# Designing a nanobody against a plasmid stabilization protein

The target is a plasmid stabilization protein from Verrucomicrobiota, or possibly one domain of it.

Target sequence: MKSQPVEYLERIEDDLLQAFDFYDSWLADGAEKFTEKFDDAIRWIEWNPELYPKKYRFYRRVILQRSYYAVYYVIEERVTTVVAVLDMRQEPKRIRQMLEARRKLLRAKRNQKWRR

Starting nanobody, numbered sequentially along the chain: EVQLLESGGGLVQPGGSLRLSCAASGRLRVIWTMAWFRQAPGKERELVSEISIIDSTNYADSVKGRFTISRDNSKNTLYLQMNSLKPEDTAVYYCNAIIVSRSGKSSYWGQGTLVTVSS

Predicted complex (target, then binder):
């Protein structure tokens, strides 16, 4: 698979704000440090969407270096879409439920676009 | 301290194009949103376009299809490509950045760059 652009579900803004709050609560410049790791991961995903393994169905996961957070994404025909940025310490079942809920949002976004 | 420096303004004929740049420098933390605003003589400052940390974009109806906002995170630079310019686009264009820090979100403004569209 060749390089392709990265898109985001709008819900990712909420995920990022939660991560910022978490990292700022215990680490100096926490949000800043988290964002550096997040940006680096996105750069790698854009360069090669298949770089990181599938961990649940077609959802791929990259663990942010020395972090509890991971970026979950799916590879689509022309874009790679980030669907969640989550703390991995959550129960695996809750993570899977969140990913399925996010998939419904992604499908709705694509159906709306195609139907127009 | 955060500094925003606009460039690329000038005089252009209707139908022409300009590309504005805004370079951010200083103690940049987390850039949440960057935006272009404009203010024409006798009018209130209005949002032209914005781009979020997740590259979600928004455009004023008056510029949709003609203007394109983008950013280069490696250079902390915001761009506005303005095509099919009209006299009503004449304004001072301002760069705005919202920065997230431990104390909350703070807004910073550039000095502005003048765009004049006239025959």
């Amino acid at each position: 698979m060749k390089s392709q652009p990265v898109e985001y579900l709008e819900r990712i803004e909420d995920d990022l704000l939660q991560a910022f709050d978490f990292y700022d609560s215990w680490l100096a410049d926490g949000a800043e440090k988290f964002t550096e790791k997040f940006d680096d991961a996105i750069r790698w995903i854009e360069w090669n969407p298949e770089l990181y393994p599938k961990k649940y169905r077609f959802y791929r996961r990259v663990i942010l270096q020395r972090s509890y957070y991971a970026v979950y994404y799916v590879i689509e025909e022309r874009v790679t879409t980030v669907v969640a940025v989550l703390d991995m310490r959550q129960e695996p079942k809750r993570i899977r439920q969140m990913l399925e809920a996010r998939r419904k949002l992604l499908r709705a976004k694509r159906n709306q676009k195609w139907r127009r | 301290e955060v500094q925003l420096l606009e460039s690329g303004g000038g005089l252009v004929q209707p139908g022409g194009s300009l590309r504005l740049s805004c370079a951010a420098s200083g103690r940049l933390r987390v850039i949440w949103t960057m935006a272009w605003f404009r203010q024409a003589p006798g009018k209130e400052r209005e949002l032209v376009s914005e781009i979020s940390i997740i590259d979600s974009t928004n455009y004023a109806d008056s510029v949709k299809g003609r203007f394109t906002i983008s950013r280069d995170n490696s250079k902390n630079t915001l761009y506005l490509q303005m095509n099919s310019l009209k006299p009503e686009d004449t304004a001072v264009y301002y760069c705005n950045a919202i920065i997230v820090s431990r104390s909350g979100k703070s807004s910073y403004w550039g000095q502005g760059t003048l765009v004049t569209v006239s025959s």

All structures and binding effects here are computed, and none has been tested experimentally.

## Round 1: W32N and S52K

The binder's W32, in CDR1, rests against the target's E13, L17 and F20, while its S52, in CDR2, hydrogen-bonds to E13. Do W32N and S52K leave binding better or worse than in the starting design?

Prediction: Much worse.

No reliable binding pose emerges. Small, polar asparagine probably cannot cover the hydrophobic surface that tryptophan does, though lysine may share the blame. The starting design remains the current lead.

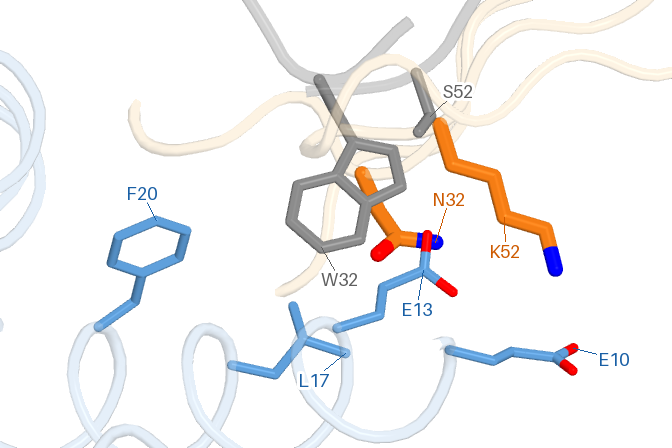
W32N and S52K near target E13, L17 and F20, with old side chains gray, new ones orange and target residues blue. Here and below, any dashes link polar atoms that lie close in one sampled model; the text counts only contacts that most of the models share.

## Round 2: R29P

In CDR1, the binder's R29 forms a salt bridge with target D29 and leans on target E32. Does R29P make binding tighter, looser or the same?

Prediction: Looser.

Proline only grazes target E32, and the binder's R102 stops packing against target D24. The lost salt bridge may matter, as may proline's constraint on the loop.

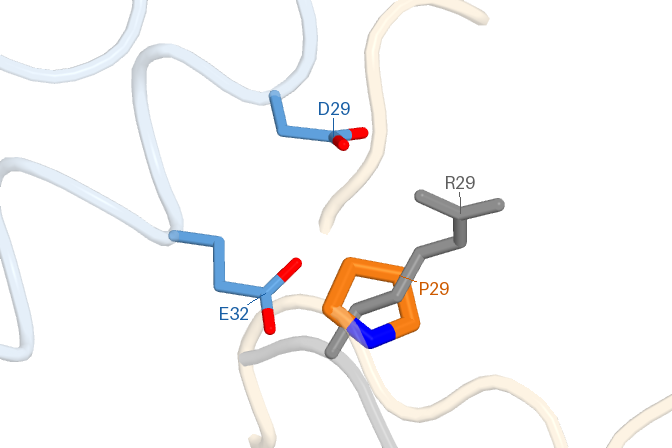
R29P beside target D29 and E32.

## Round 3: R29H, I54P and S56R

The binder's R29 pairs with target D29. In CDR2, I54 packs against target Y8 and E13, and S56 has no consistent contact. Do R29H, I54P and S56R weaken binding?

Prediction: Yes, greatly.

The variant has no dependable pose. Proline could distort CDR2 and remove isoleucine's packing, but the three substitutions cannot be judged separately.

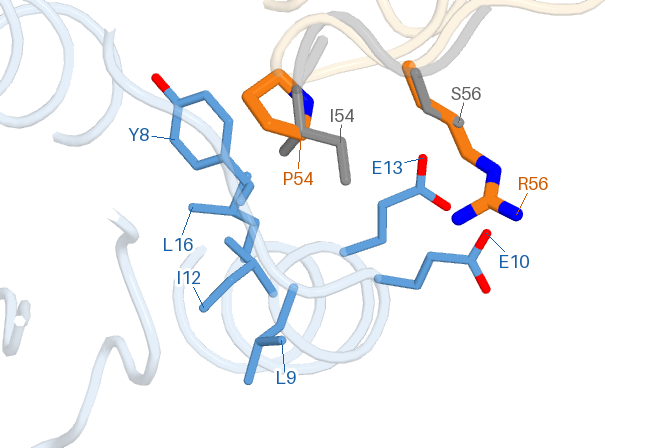
I54P and S56R, overlaid on the earlier design's pose, near target Y8, E10 and E13.

## Round 4: R102Y

The binder's R102, in CDR3, lies against target D24 and hydrogen-bonds to the backbone of target D24 and L27. Does R102Y improve complementarity with the target?

Prediction: No, binding worsens.

Tyrosine keeps the packing but loses the hydrogen bonds. Elsewhere, binder R27 gains a salt bridge with target D29, and binder V30 and I54 reach target T35 and E10, respectively. These gains apparently do not make up for the lost bonds to the target's backbone.

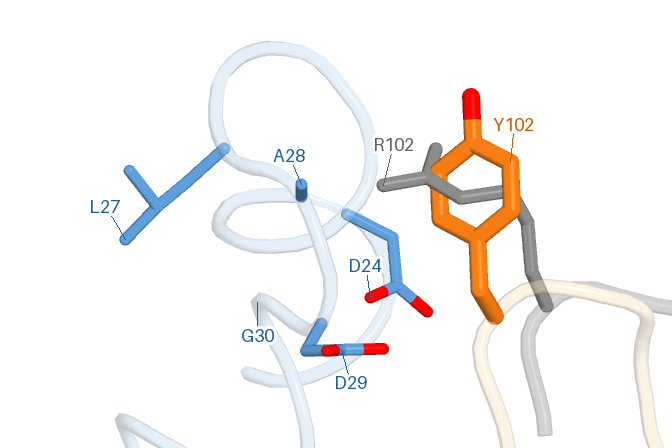
R102Y beside target D24, L27 and D29.

## Round 5: R29S and V30H

Next to the binder's salt-bridging R29, V30 nestles against target F20, A31 and E32. Is binding better or worse with R29S and V30H than in the current lead?

Prediction: Much worse.

The complex cannot be modeled with confidence. Serine gives up the charge, and histidine may be too large and polar for valine's place. Either could be responsible.

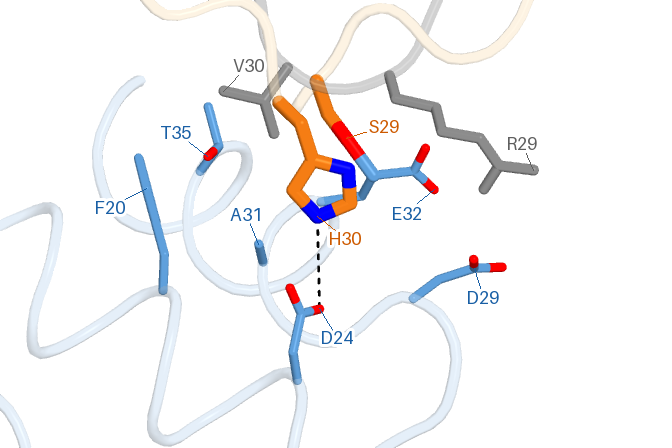
R29S and V30H near target F20, D29, A31 and E32.

## Round 6: R29H and W32F

The binder's R29 contacts target D29 and E32, and its W32 covers target E13, L17 and F20. What is the verdict on R29H with W32F: tighter, looser or the same?

Prediction: Tighter.

H29 hydrogen-bonds to target E32, F32 keeps tryptophan's partners, and binder V100 now packs against target F20. The smaller ring may let the loops settle more closely, although neither substitution is tested alone. Evidently R29's salt bridge is dispensable here. Both substitutions enter the current lead.

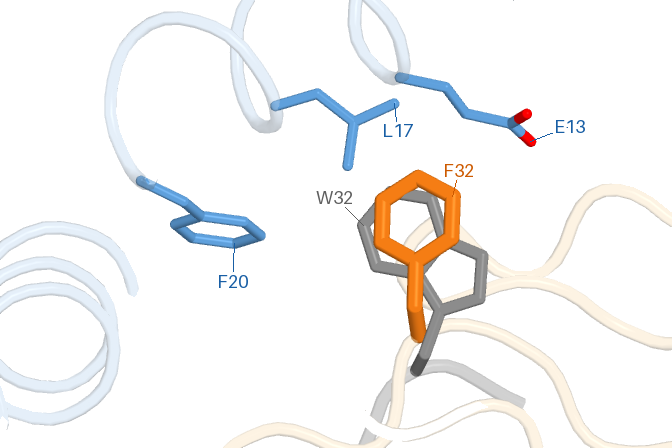
W32F against target E13, L17 and F20.

## Round 7: S56Y, V100A and S101P

The binder's S56 just brushes target E10 and E13. In CDR3, V100 meets target F20 and S101 skims target D24. Do S56Y, V100A and S101P weaken binding?

Prediction: Yes, by a wide margin.

Y56 packs along target Y8, L9 and E10, hydrogen-bonding to the backbone of Y8 and E10 and to target K109. A100 still touches F20, and P101 grazes target D21 and D24. However, binder R102 loses its hydrogen bond to the D24 backbone. A disturbed CDR3 may outweigh tyrosine's new contacts.

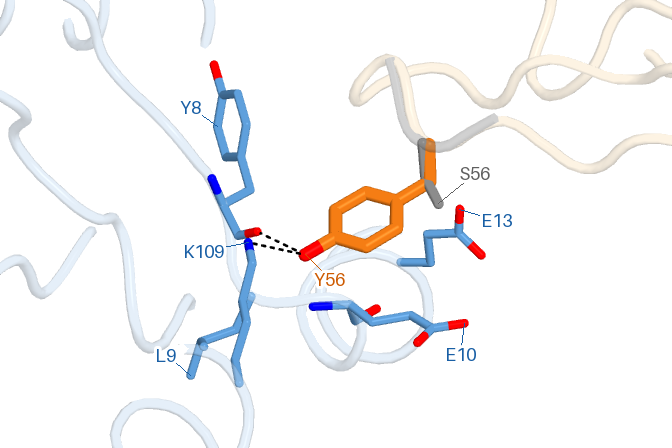
S56Y near target Y8, L9, E10 and K109.

## Round 8: F32Y, S52L and S101T

The binder's F32 sits on target E13, L17 and F20, S52 hydrogen-bonds to E13, and S101 hardly reaches target D24. Do F32Y, S52L and S101T improve the fit?

Prediction: No, binding worsens sharply.

No convincing pose is found. Leucine cannot supply serine's hydrogen bond, and tyrosine may push a hydroxyl into a hydrophobic contact, but the individual effects are unresolved.

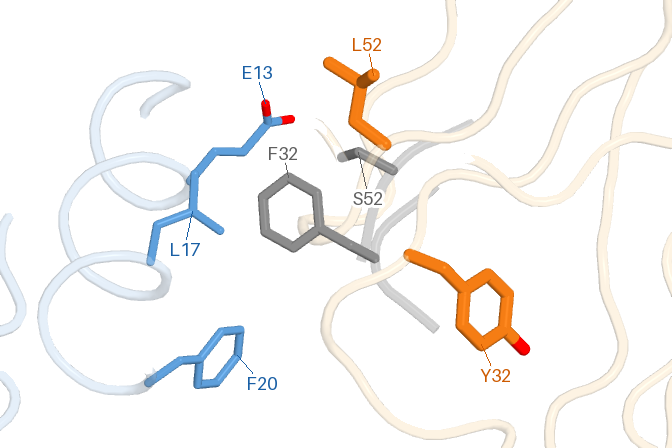
F32Y and S52L, overlaid on the earlier design's pose, near target E13, L17 and F20.

## Round 9: F32L

The ring of binder F32 lies against target E13, L17 and F20. Does F32L alone leave binding better or worse than in the current lead?

Prediction: Much worse.

This single substitution leaves the pose uncertain. Leucine is also hydrophobic, so the site probably needs the broad, flat face that phenylalanine and tryptophan share.

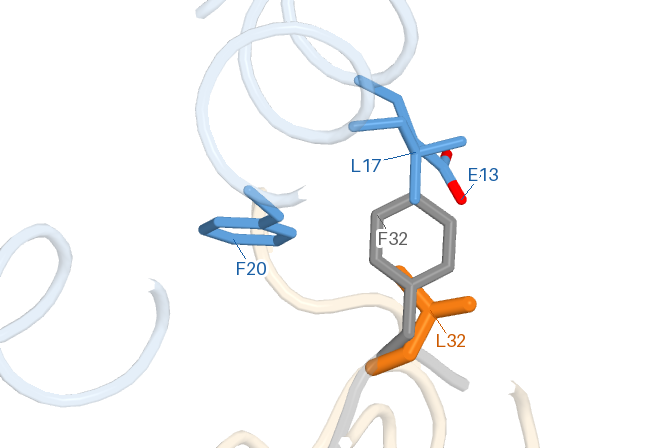
F32L near target E13, L17 and F20.

## Round 10: S56R

The binder's S56 makes only glancing contact with target E10 and E13. Is binding tighter, looser or the same with S56R?

Prediction: Tighter.

Arginine packs along E10 and forms a salt bridge with E13. Its length and positive charge likely suit these acidic residues, which serine scarcely reaches. S56R joins the current lead, and its benefit suggests it was not the problem in round 3.

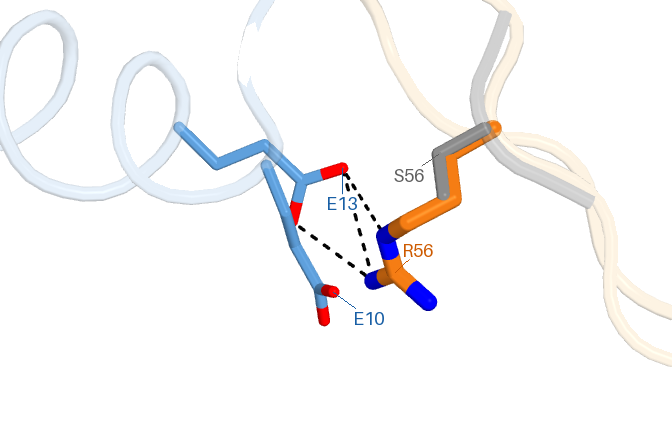
S56R beside target E10 and E13.

## Round 11: F32H, I53A and K105H

The binder's F32 covers target E13, L17 and F20. Its I53, in CDR2, lightly touches target L16 and F20, and K105, in CDR3, rests on target L17. Do F32H, I53A and K105H weaken binding?

Prediction: Yes, severely.

The binder has no trustworthy placement. Histidine at 32 is aromatic but smaller and more polar, and the other substitutions may further reduce nonpolar contact with the target helix.

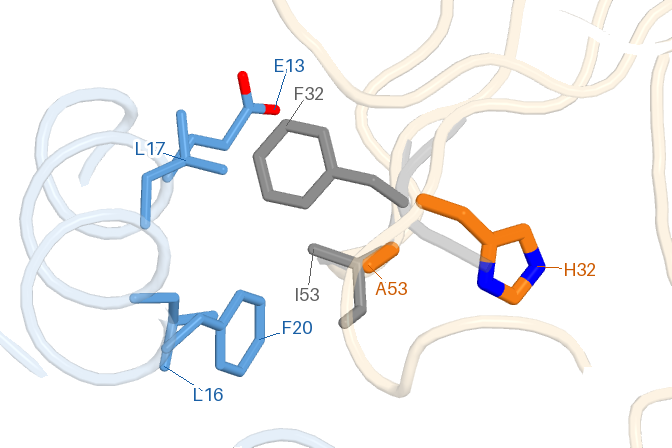
F32H and I53A, overlaid on the earlier design's pose, near target L16, L17 and F20.

## Round 12: I54N and V100W

The binder's I54 packs against target Y8 and E13, and its V100 against target F20. Do I54N and V100W improve complementarity?

Prediction: No, binding becomes much worse.

The pose is again unreliable. Asparagine replaces a hydrophobic contact with a polar group, while tryptophan may crowd the space beside F20. Either is a plausible cause.

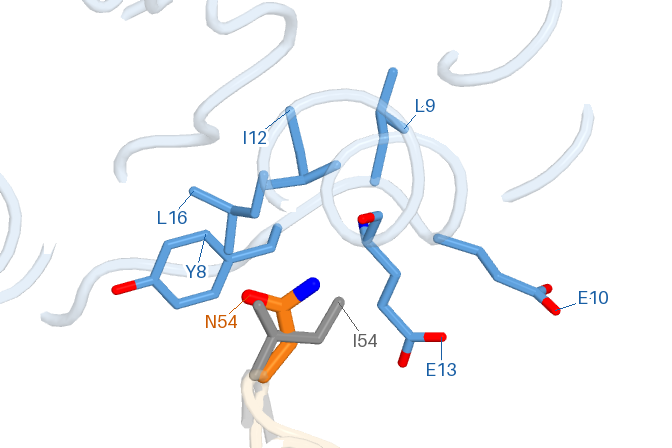
I54N, overlaid on the earlier design's pose, near target Y8, E10, I12 and E13.

## Round 13: V100T and S101A

The binder's V100 touches target F20, and S101 sits at the edge of target D24. Do V100T and S101A leave binding better or worse than in the current lead?

Prediction: Much worse.

Both positions keep their contacts, and binder R102 gains a hydrogen bond to the target L27 backbone. Yet binder R27 loses its salt bridges with target D29 and E32, and binder K105 leaves target L17. Threonine's hydroxyl may suit F20 poorly, and the distant losses suggest that the binder shifts.

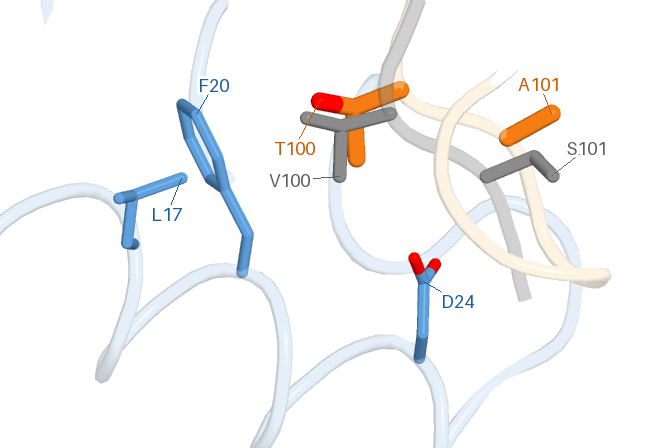
V100T and S101A near target L17, F20 and D24.

## Round 14: R56S, S103G and G104I

The binder's R56 lies along target E10 and pairs with E13. In CDR3, S103 and G104 have no stable target contacts. Do R56S, S103G and G104I give tighter, looser or the same binding?

Prediction: Looser.

S56 only skims the glutamates, and I104 finds no partner. The backbones of binder G103 and R102 now hydrogen-bond to target D24, but R102 loses its earlier hold on that residue and binder R27 loses its salt bridge with target E32. Undoing round 10 probably explains at least part of the decline.

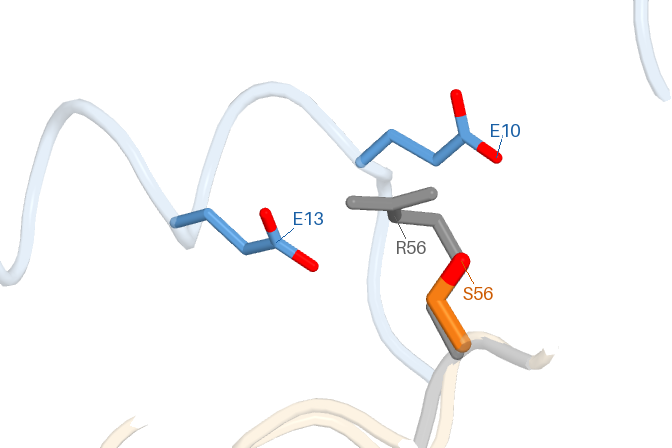
R56S beside target E10 and E13.

## Round 15: R27I, S52D and S101I

The binder's R27, in CDR1, forms salt bridges with target D29 and E32. Its S52 hydrogen-bonds to target E13, and S101 grazes target D24. Do R27I, S52D and S101I weaken binding?

Prediction: Yes, markedly.

No credible pose results. Isoleucine at 27 cannot form salt bridges, and aspartate at 52 would likely repel E13, so both changes seem ill suited to this acidic surface.

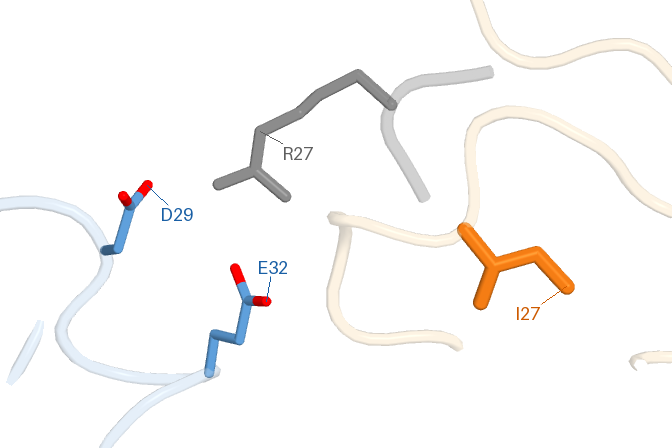
R27I, overlaid on the earlier design's pose, near target D29 and E32.

## Round 16: H29D, R102N and K105E

In the current lead, H29 only brushes target D29 and E32, R102 packs on target D24 and bonds to its backbone, and K105 rests on target L17. Do H29D, R102N and K105E improve the fit?

Prediction: No, binding is far worse.

The model yields no secure pose. Together the substitutions remove two positive charges and add two negative ones, which the acidic site probably repels. The effect of each remains unknown.

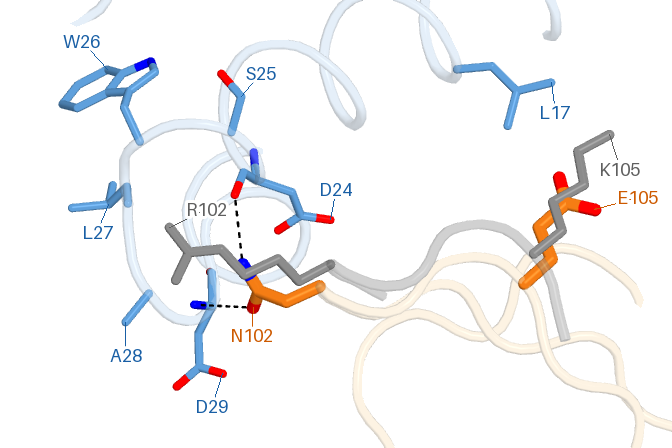
R102N and K105E near target L17, D24, L27 and D29.

## Round 17: I53L and V100I

The binder's I53 has slight contact with target L16 and F20, and V100 packs against F20. Is binding better or worse with I53L and V100I than in the current lead?

Prediction: Much worse.

Both L53 and I100 pack against F20, so the contacts do not explain the drop. Even substitutions that preserve hydrophobicity can be costly.

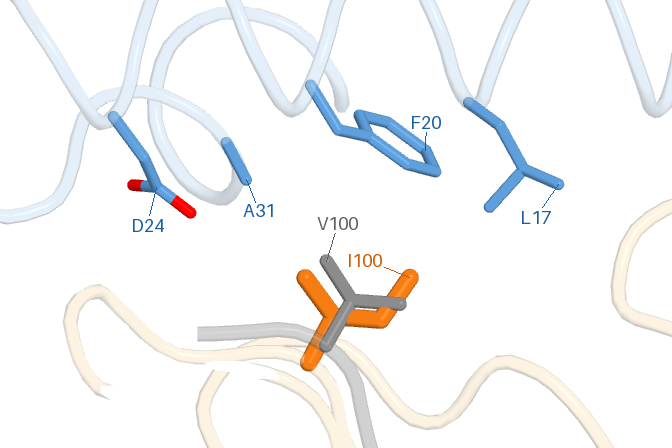
V100I near target L17, F20 and A31.

## Round 18: S52T, V100I and R102N

The binder's S52 hydrogen-bonds to target E13, V100 meets target F20, and R102 holds target D24 through packing and a bond to its backbone. What is the verdict on S52T, V100I and R102N: tighter, looser or the same?

Prediction: Tighter.

T52 keeps the hydrogen bond and adds packing against E13, while I100 stays on F20. N102 hydrogen-bonds to the backbone of target D24, L27 and D29 and to the D24 side chain, and it packs against target A28. Its compact amide seems well matched to this loop, though the gain belongs to the combination. V100I and R102N also appeared in poorer variants, so context matters. All three substitutions are carried forward.

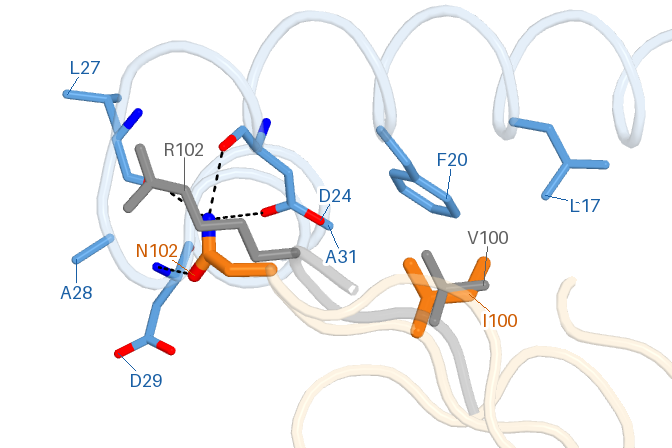
R102N and V100I near target F20, D24, L27, A28 and D29.

## The final design

The round 18 design is the best overall and is predicted to bind far better than the start, with a confidently modeled interface. It carries R29H, W32F, S52T, S56R, V100I and R102N.

Final sequence: EVQLLESGGGLVQPGGSLRLSCAASGRLHVIFTMAWFRQAPGKERELVSEITIIDRTNYADSVKGRFTISRDNSKNTLYLQMNSLKPEDTAVYYCNAIIISNSGKSSYWGQGTLVTVSS

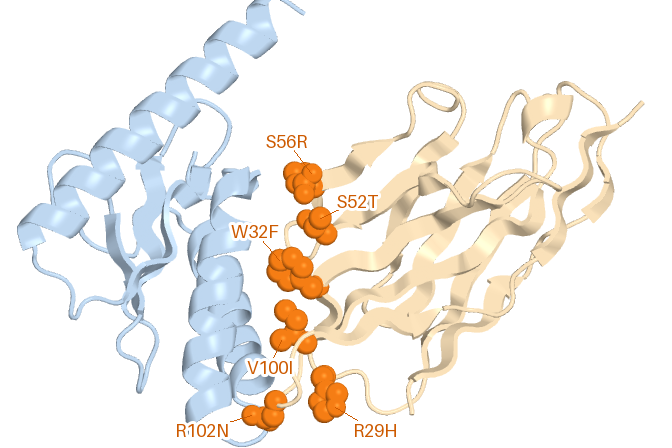
The final complex, with the target pale blue, the binder pale orange and side chains that differ from the start as orange spheres.

## What this target wants from a binder

The predictions favor a hydrophobic center with polar and positive groups around it. At the center, binder F32 covers target L17 and F20, supported around F20 by V30, I53 and I100. Position 32 appears to need a large, mostly nonpolar aromatic ring. Binder I54 extends the packing toward target Y8 and I12.

Around this center, the favored side chains are arginine at binder 27 for target D29 and E32, arginine at 56 for target E10 and E13, and serine or threonine at 52 to hydrogen-bond with E13. Position 102 appears to need a side chain that bonds to the target's backbone around D24 to D29, as asparagine and arginine do.

The predictions argue against leucine at binder 32, proline at 29 and tyrosine at 102, each tested alone. Combined substitutions give less certain warnings against adding negative charge, making the hydrophobic contacts more polar and putting proline into the other loops.